# Side-chain chemistry at a minibinder interface with S-adenosylmethionine decarboxylase proenzyme

A β-sheet that exposes greasy side chains beside histidines, acidic loops and free backbone groups poses a mixed chemical problem: a binder must cover nonpolar surface without stranding polar atoms away from water. Here that surface belongs to the S-adenosylmethionine decarboxylase proenzyme from the Parcubacteria group, and a 72-residue minibinder meets it with two helices. All structures and binding effects described are computed, and none is measured.

Target sequence: MKNETTEESGTCTFGVHFTLDGYGGNPEKLNDPDLMSRILNELPEKLGMEKLTEPIVKYAEPRNIKDGGGYSGFVMIAESHISIHCFPKKKFVSIDAYTCKDEMDTETIEKYFRGAYDLQETEVQFFKRGLKFPKEDLA

Starting binder: GYSDIDEAFLQAFKRQARPYFERSTGGEIELALAHFRDMAQELADFGLHPRAVQLMLRATEEYAAEARRRNS

This is the structural model for those sequences.
């Protein structure tokens, strides 16, 4: 494992945001809170990140809204956090991962989730934040 | 009520946020503020106790103020 941070530049304050939207997933797996908890416990290690908390896994059951409901999960890591939102009746999952590292192994993460939820199609986005932030005060 | 889970997340939030702000200079401080405010809001949406979320936001403001003083 190699984490390359430069002490002279200080911090990765701008961060990277990875999103994955997965379609056509297995409803039984998407409705499995134990699977979600295992993913949130295992994924930080695959990203080379220290897990800081146990995951929270919570079922959202709308009383008067027809949105389908589903489990959502959250875990904190040393440099940010990871969240998962499953919608089994829609065969859909939404995943967000934030990190202050410059890079994230997005191919590994995508393959991991495709296998975990039997996803038929994925949409992946990868954003670097604050790229135009001025190094000098302008006022 | 406020639980051990709420406290664990508060402490993890502070552990993550404090060194981030300690290393931030200039406008990086404002970006760090936005980042941690967004995270606290996401935790509120997950149902973390409002007291824990409030303490996270307070800590974020305090760390930002400390960082601004170091860079003034």
């Amino acid at each position: 494992m190699k984490n390359e941070t430069t002490e002279e530049s200080g911090t990765c304050t701008f961060g990277v945001h990875f999103t994955l939207d997965g379609y056509g997933g297995n409803p039984e797996k998407l409705n499995d809170p134990d699977l979600m908890s295992r993913i949130l416990n295992e994924l930080p290690e695959k990203l080379g990140m220290e897990k800081l908390t146990e995951p929270i896994v919570k079922y959202a059951e709308p009383r008067n809204i027809k949105d389908g409901g589903g489990y959502s999960g959250f875990v904190m890591i040393a440099e940010s956090h990871i969240s998962i939102h499953c919608f089994p009746k829609k065969k859909f999952v939404s995943i967000d991962a934030y990190t202050c590292k410059d890079e994230m192994d997005t191919e590994t993460i995508e393959k991991y989730f495709r296998g975990a939820y039997d996803l038929q199609e994925t949409e992946v986005q990868f954003f670097k934040r604050g790229l135009k932030f001025p190094k000098e005060d302008l006022a | 009520g406020y639980s051990d889970i709420d406290e664990a997340f508060l402490q993890a939030f502070k552990r993550q946020a404090r060194p981030y702000f300690e290393r931030s200079t200039g406008g990086e401080i404002e970006l760090a503020l936005a980042h941690f405010r967004d995270m606290a809001q996401e935790l509120a949406d997950f149902g973390l106790h409002p007291r824990a979320v409030q303490l996270m936001l307070r800590a974020t403001e305090e760390y930002a103020a400390e960082a601004r003083r170091r860079n003034s």

Each step makes one mutation in the incumbent, the best design so far, and is judged against it.

## The loop rim and the sheet face

Step 1, E28Q, is predicted to be neutral. Binder Glu28, in helix 2, lies against target Thr13, whereas the glutamine meets target Phe133. The negative charge appears dispensable beside these loops, and the starting design remains the incumbent.

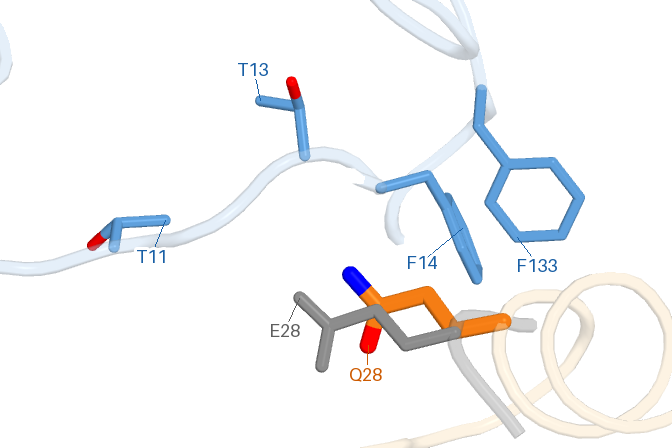
E28Q near target Thr13 and Phe133, with the old side chain in gray, the new one in orange and target residues in blue. Each close-up shows one of several predicted models, with close polar atoms joined by dashes; some don't hold up in repeat predictions, and the text doesn't count them.

In step 2, Q16K is predicted to be deleterious and is discarded. Binder Gln16, in helix 1, hydrogen-bonds to the backbone of target Ile77 and Ser80 and rests along Ala78, Glu79 and Ser80. The lysine variant cannot be placed reliably, perhaps because a long, charged side chain is costly to bury against this loop.

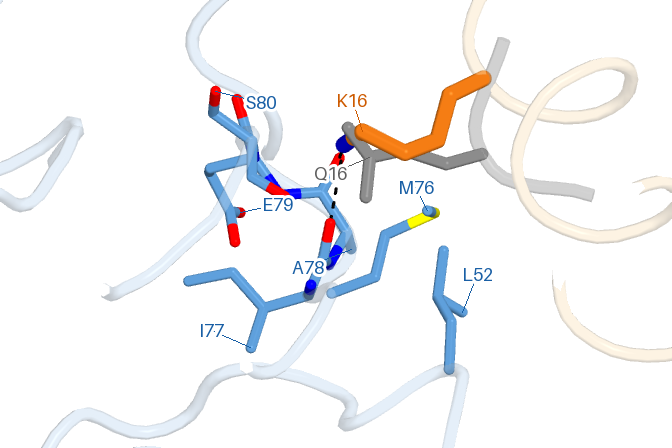
Q16K beside target residues Met76 to Ser80.

The F46I mutation of step 3 has a neutral predicted effect and is not kept. Binder Phe46, in helix 2, covers target Ser72, Gly73, Phe74 and His85. Isoleucine retains all but the histidine contact, suggesting that an aliphatic group can stand in for the ring on this part of the sheet.

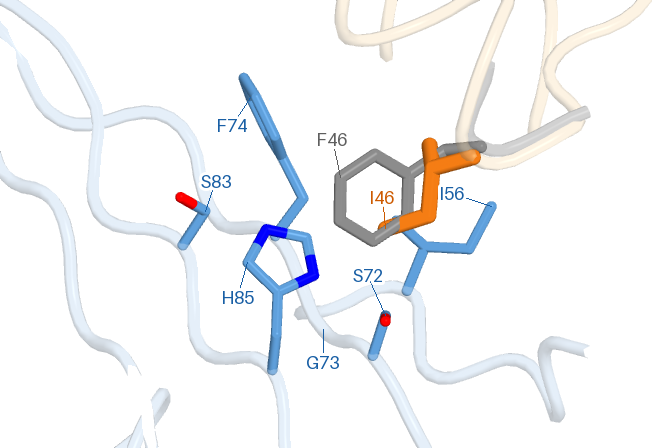
F46I with target Ser72, Gly73, Phe74 and His85.

Step 4 introduces F9R, which is predicted to be deleterious and is rejected. Binder Phe9, in helix 1, sits among target Thr53, Ile56, Phe74 and Met76. No dependable binding geometry emerges with arginine, whose charge is probably ill suited to this largely hydrophobic patch.

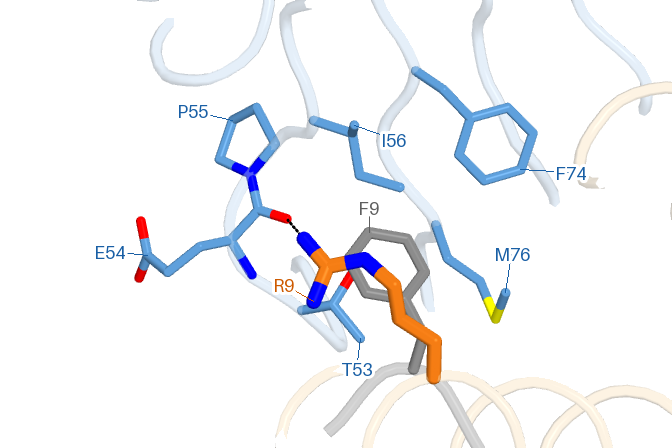
F9R among target Thr53, Ile56, Phe74 and Met76.

## Helix 2 and the adjoining loop

For L48M, step 5, the prediction is neutral, and the incumbent stands. Leucine and methionine at this binder loop position both merely graze target Ile56, so little seems to depend on their shape. Elsewhere, binder Glu28 gains contact with target Phe133.

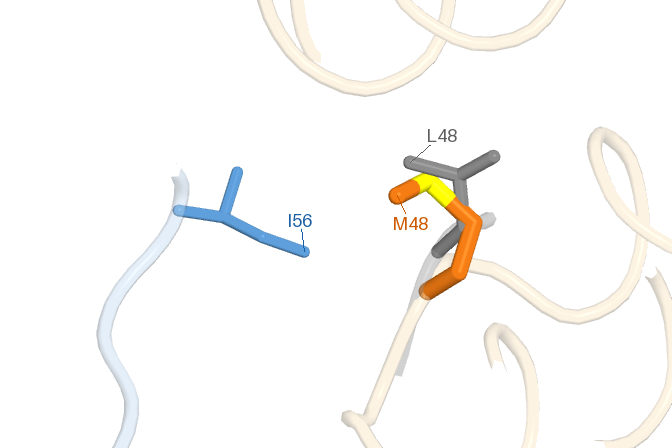
L48M near target Ile56.

Step 6, L31Q, is predicted to make no appreciable difference and is not adopted. Binder Leu31 touches target Phe14, and glutamine keeps that contact while also reaching target Phe133. The added reach may offset the loss of hydrophobic character.

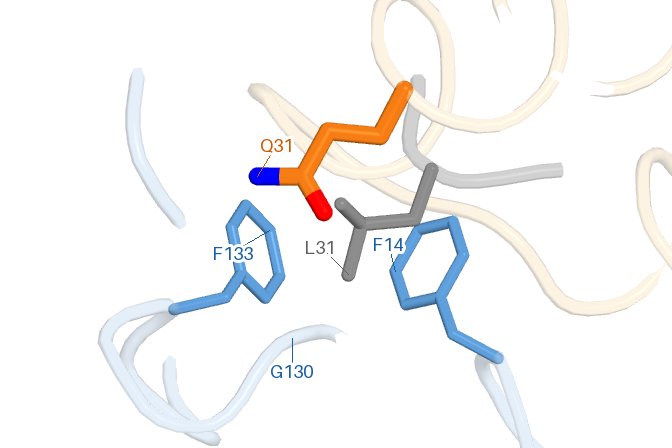
L31Q with target Phe14, Gly130 and Phe133.

In step 7, M39V is computed to be neutral, so methionine stays. Binder Met39 leans on target His81, which the shorter valine scarcely reaches, and binder Gln16 also loses its contact with target Ala78. Neither contact seems to contribute much in this background.

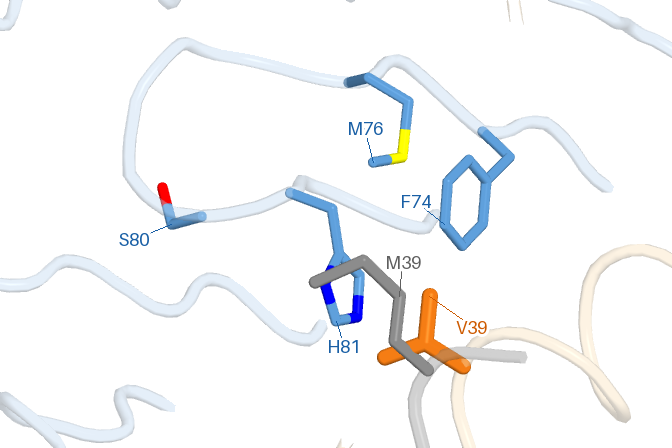
M39V near target Ser80 and His81.

The predicted effect of E28F in step 8 is neutral, leaving the incumbent unchanged. The ring exchanges target Thr13 for Phe14, Gly130 and Phe133. Binder His35 also gains target Phe14, while binder Gln16 loses target Ala78. Since acid, amide and aromatic side chains fare alike at binder position 28, extra contact at this rim appears to be worth little.

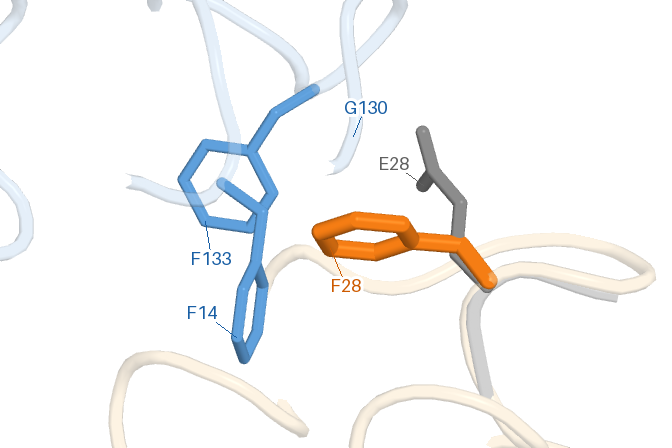
E28F with target Phe14, Gly130 and Phe133, the old binder superposed on the new pose.

Step 9, E42D, is predicted to be deleterious and is dropped. Binder Glu42 lies against target Phe74 and hydrogen-bonds to target His81 and Ser83, whereas the placement of the aspartate variant is uncertain. Aspartate preserves the charge but is one methylene shorter, so reach may matter, as may its lower helix propensity.

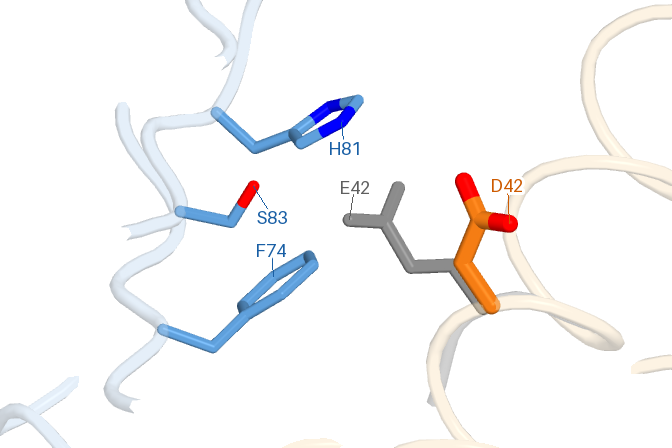
E42D with target Phe74, His81 and Ser83.

## The surface around target Thr53, Phe74 and Met76

In step 10, F9Y is predicted to be beneficial. Binder Tyr9 keeps the phenylalanine's contacts with target Thr53, Ile56, Phe74 and Met76, and adds hydrogen bonds to Thr53 and to the target backbone at Glu54, Ile56 and Phe74. The likely advantage is an uncharged hydroxyl that satisfies nearby polar groups while the ring stays buried, a combination arginine cannot offer. Elsewhere, binder Glu28 gains target Phe133 and binder Arg15 loses target Leu52. The F9Y design becomes the incumbent.

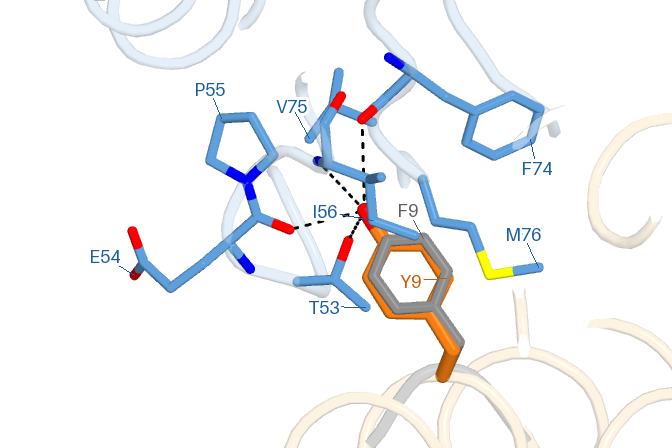
F9Y among target Thr53, Glu54, Ile56, Phe74 and Met76.

Step 11 makes L43W, a mutation predicted to be deleterious. Binder Leu43, in helix 2, rests on target Phe74, and the tryptophan variant yields no trustworthy complex. The indole may be too bulky for the space between helix and sheet. Leucine is retained.

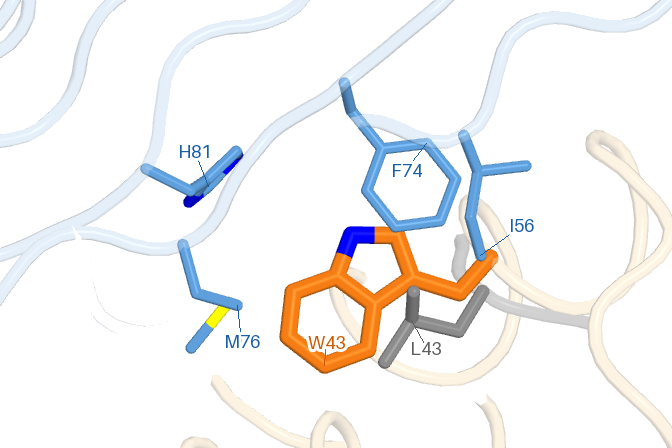
L43W near target Ile56, Phe74, Met76 and His81.

A12L, in step 12, is predicted to be strongly deleterious and is discarded. Binder Ala12, in helix 1, sits against target Leu52, but with leucine in its place the binding mode is unresolved. The helix probably approaches so closely that a methyl group fits where a larger hydrophobe does not.

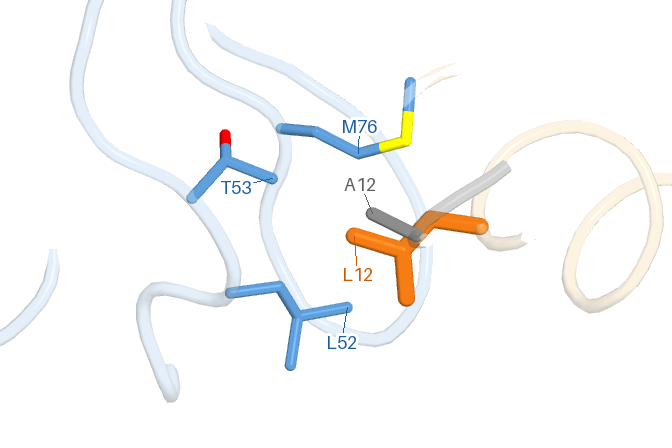
A12L beside target Leu52, Thr53 and Met76.

For step 13, A8Q, the predicted effect is beneficial. Binder Ala8, in helix 1, only brushes target Thr53. Glutamine lies along that threonine and hydrogen-bonds to the backbone of target Glu54, plausibly extending the polar network around binder Tyr9. The incumbent now carries A8Q and F9Y.

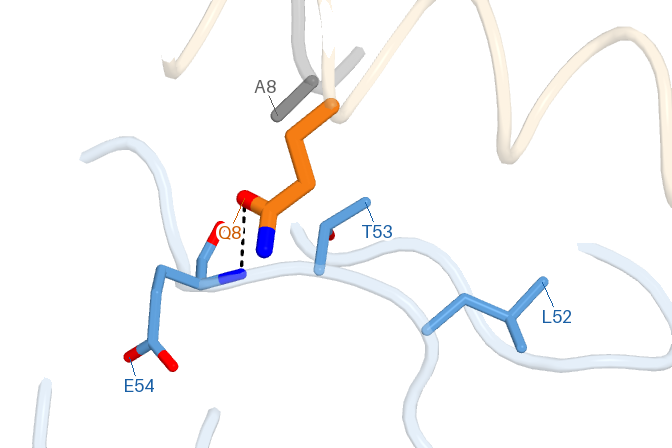
A8Q with target Leu52, Thr53 and Glu54.

## The target's Ala78 loop and its flanking strands

Step 14, Q16V, is predicted to be beneficial. Binder Gln16 gives up its hydrogen bonds to the backbone of target Ile77 and Ser80, and valine settles against target Met76 and Ala78. Binder His35 gains a hydrogen bond to target Ser80, while binder Tyr20 loses contact with target Cys12. Taken with the lysine result, this suggests that the site prefers a compact nonpolar group, and that glutamine's hydrogen bonds do little more than repay the cost of removing it from water. Q16V joins the incumbent.

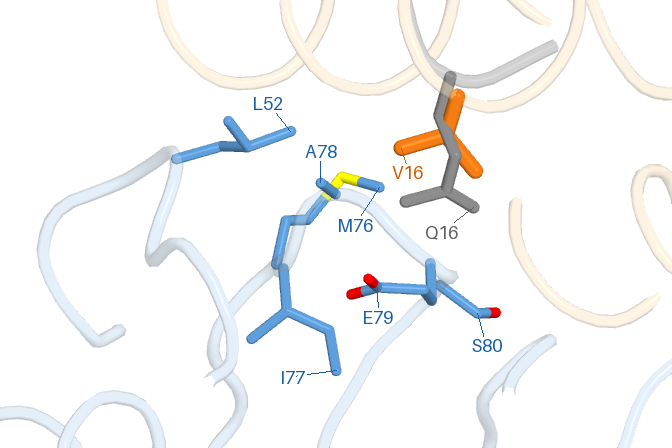
Q16V beside target Met76, Ile77, Ala78 and Ser80.

In step 15, E42G has a strongly deleterious predicted effect and is rejected. In this incumbent, binder Glu42 still touches target Phe74 but no longer shows its earlier hydrogen bonds. Glycine makes no persistent contact with the target. The lost contact alone hardly explains so large a penalty, and glycine may also destabilize helix 2.

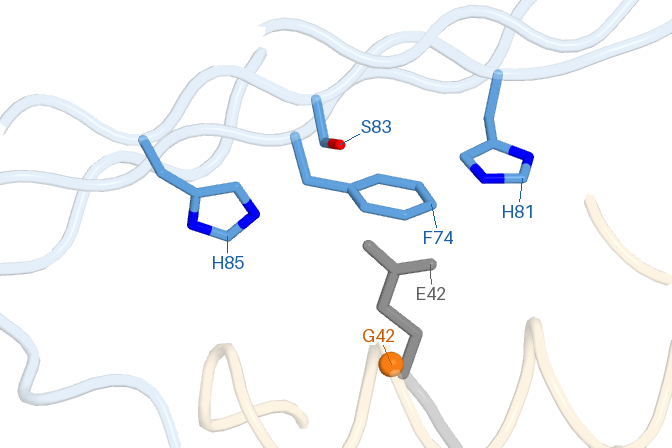
E42G with target Phe74, His81, Ser83 and His85.

Step 16, F46D, is predicted to be severely deleterious and is not carried forward. Binder Phe46 now spans target Ile56, Ser72, Gly73, Phe74 and His85. Aspartate keeps the Phe74 contact and hydrogen-bonds to His85, and binder Ile5 gains target Ile56. Because isoleucine is tolerated here in the starting background, the penalty probably reflects the replacement of hydrophobic cover with a charge, more than the loss of aromaticity.

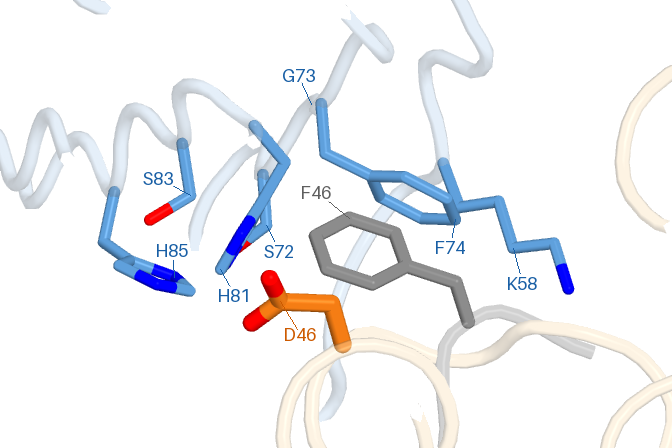
F46D with target Ser72, Gly73, Phe74 and His85.

## The interface as a whole

The best design is the incumbent from step 14, carrying A8Q, F9Y and Q16V. Together these mutations are predicted to be strongly beneficial relative to the start, and the interface is modelled with confidence.

Final binder: GYSDIDEQYLQAFKRVARPYFERSTGGEIELALAHFRDMAQELADFGLHPRAVQLMLRATEEYAAEARRRNS

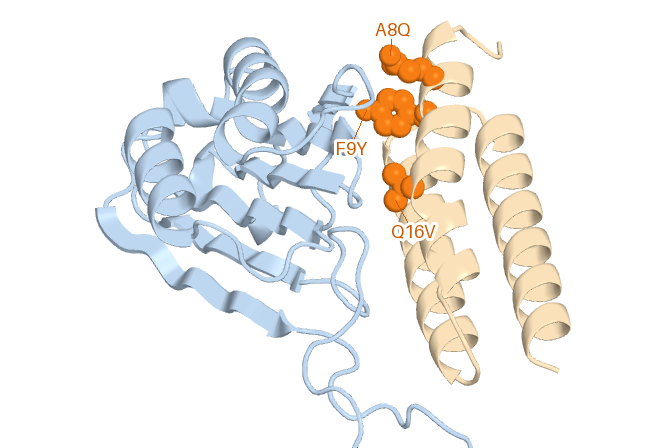
The final complex, with the target in pale blue, the binder in pale orange and the side chains changed by A8Q, F9Y and Q16V as orange spheres.

The predictions favor a binder that covers the hydrophobic surface of target Ile56, Phe74 and Met76 and hydrogen-bonds to the backbone beside it. On binder helix 1, this means tyrosine at position 9, glutamine at 8, a side chain as small as alanine at 12 and a compact hydrophobe such as valine at 16. On helix 2, it means glutamate at 42, a moderately sized hydrophobe such as leucine at 43, and phenylalanine or isoleucine at 46. Binder positions 28, 31, 39 and 48 tolerate the substitutions tried but gain nothing from them.

The predictions disfavor positive charge at binder positions 9 and 16, negative charge at 46, added bulk at 12 and 43, and a shortened side chain at 42. They favor hydrogen bonds that add to close nonpolar packing over those that take its place.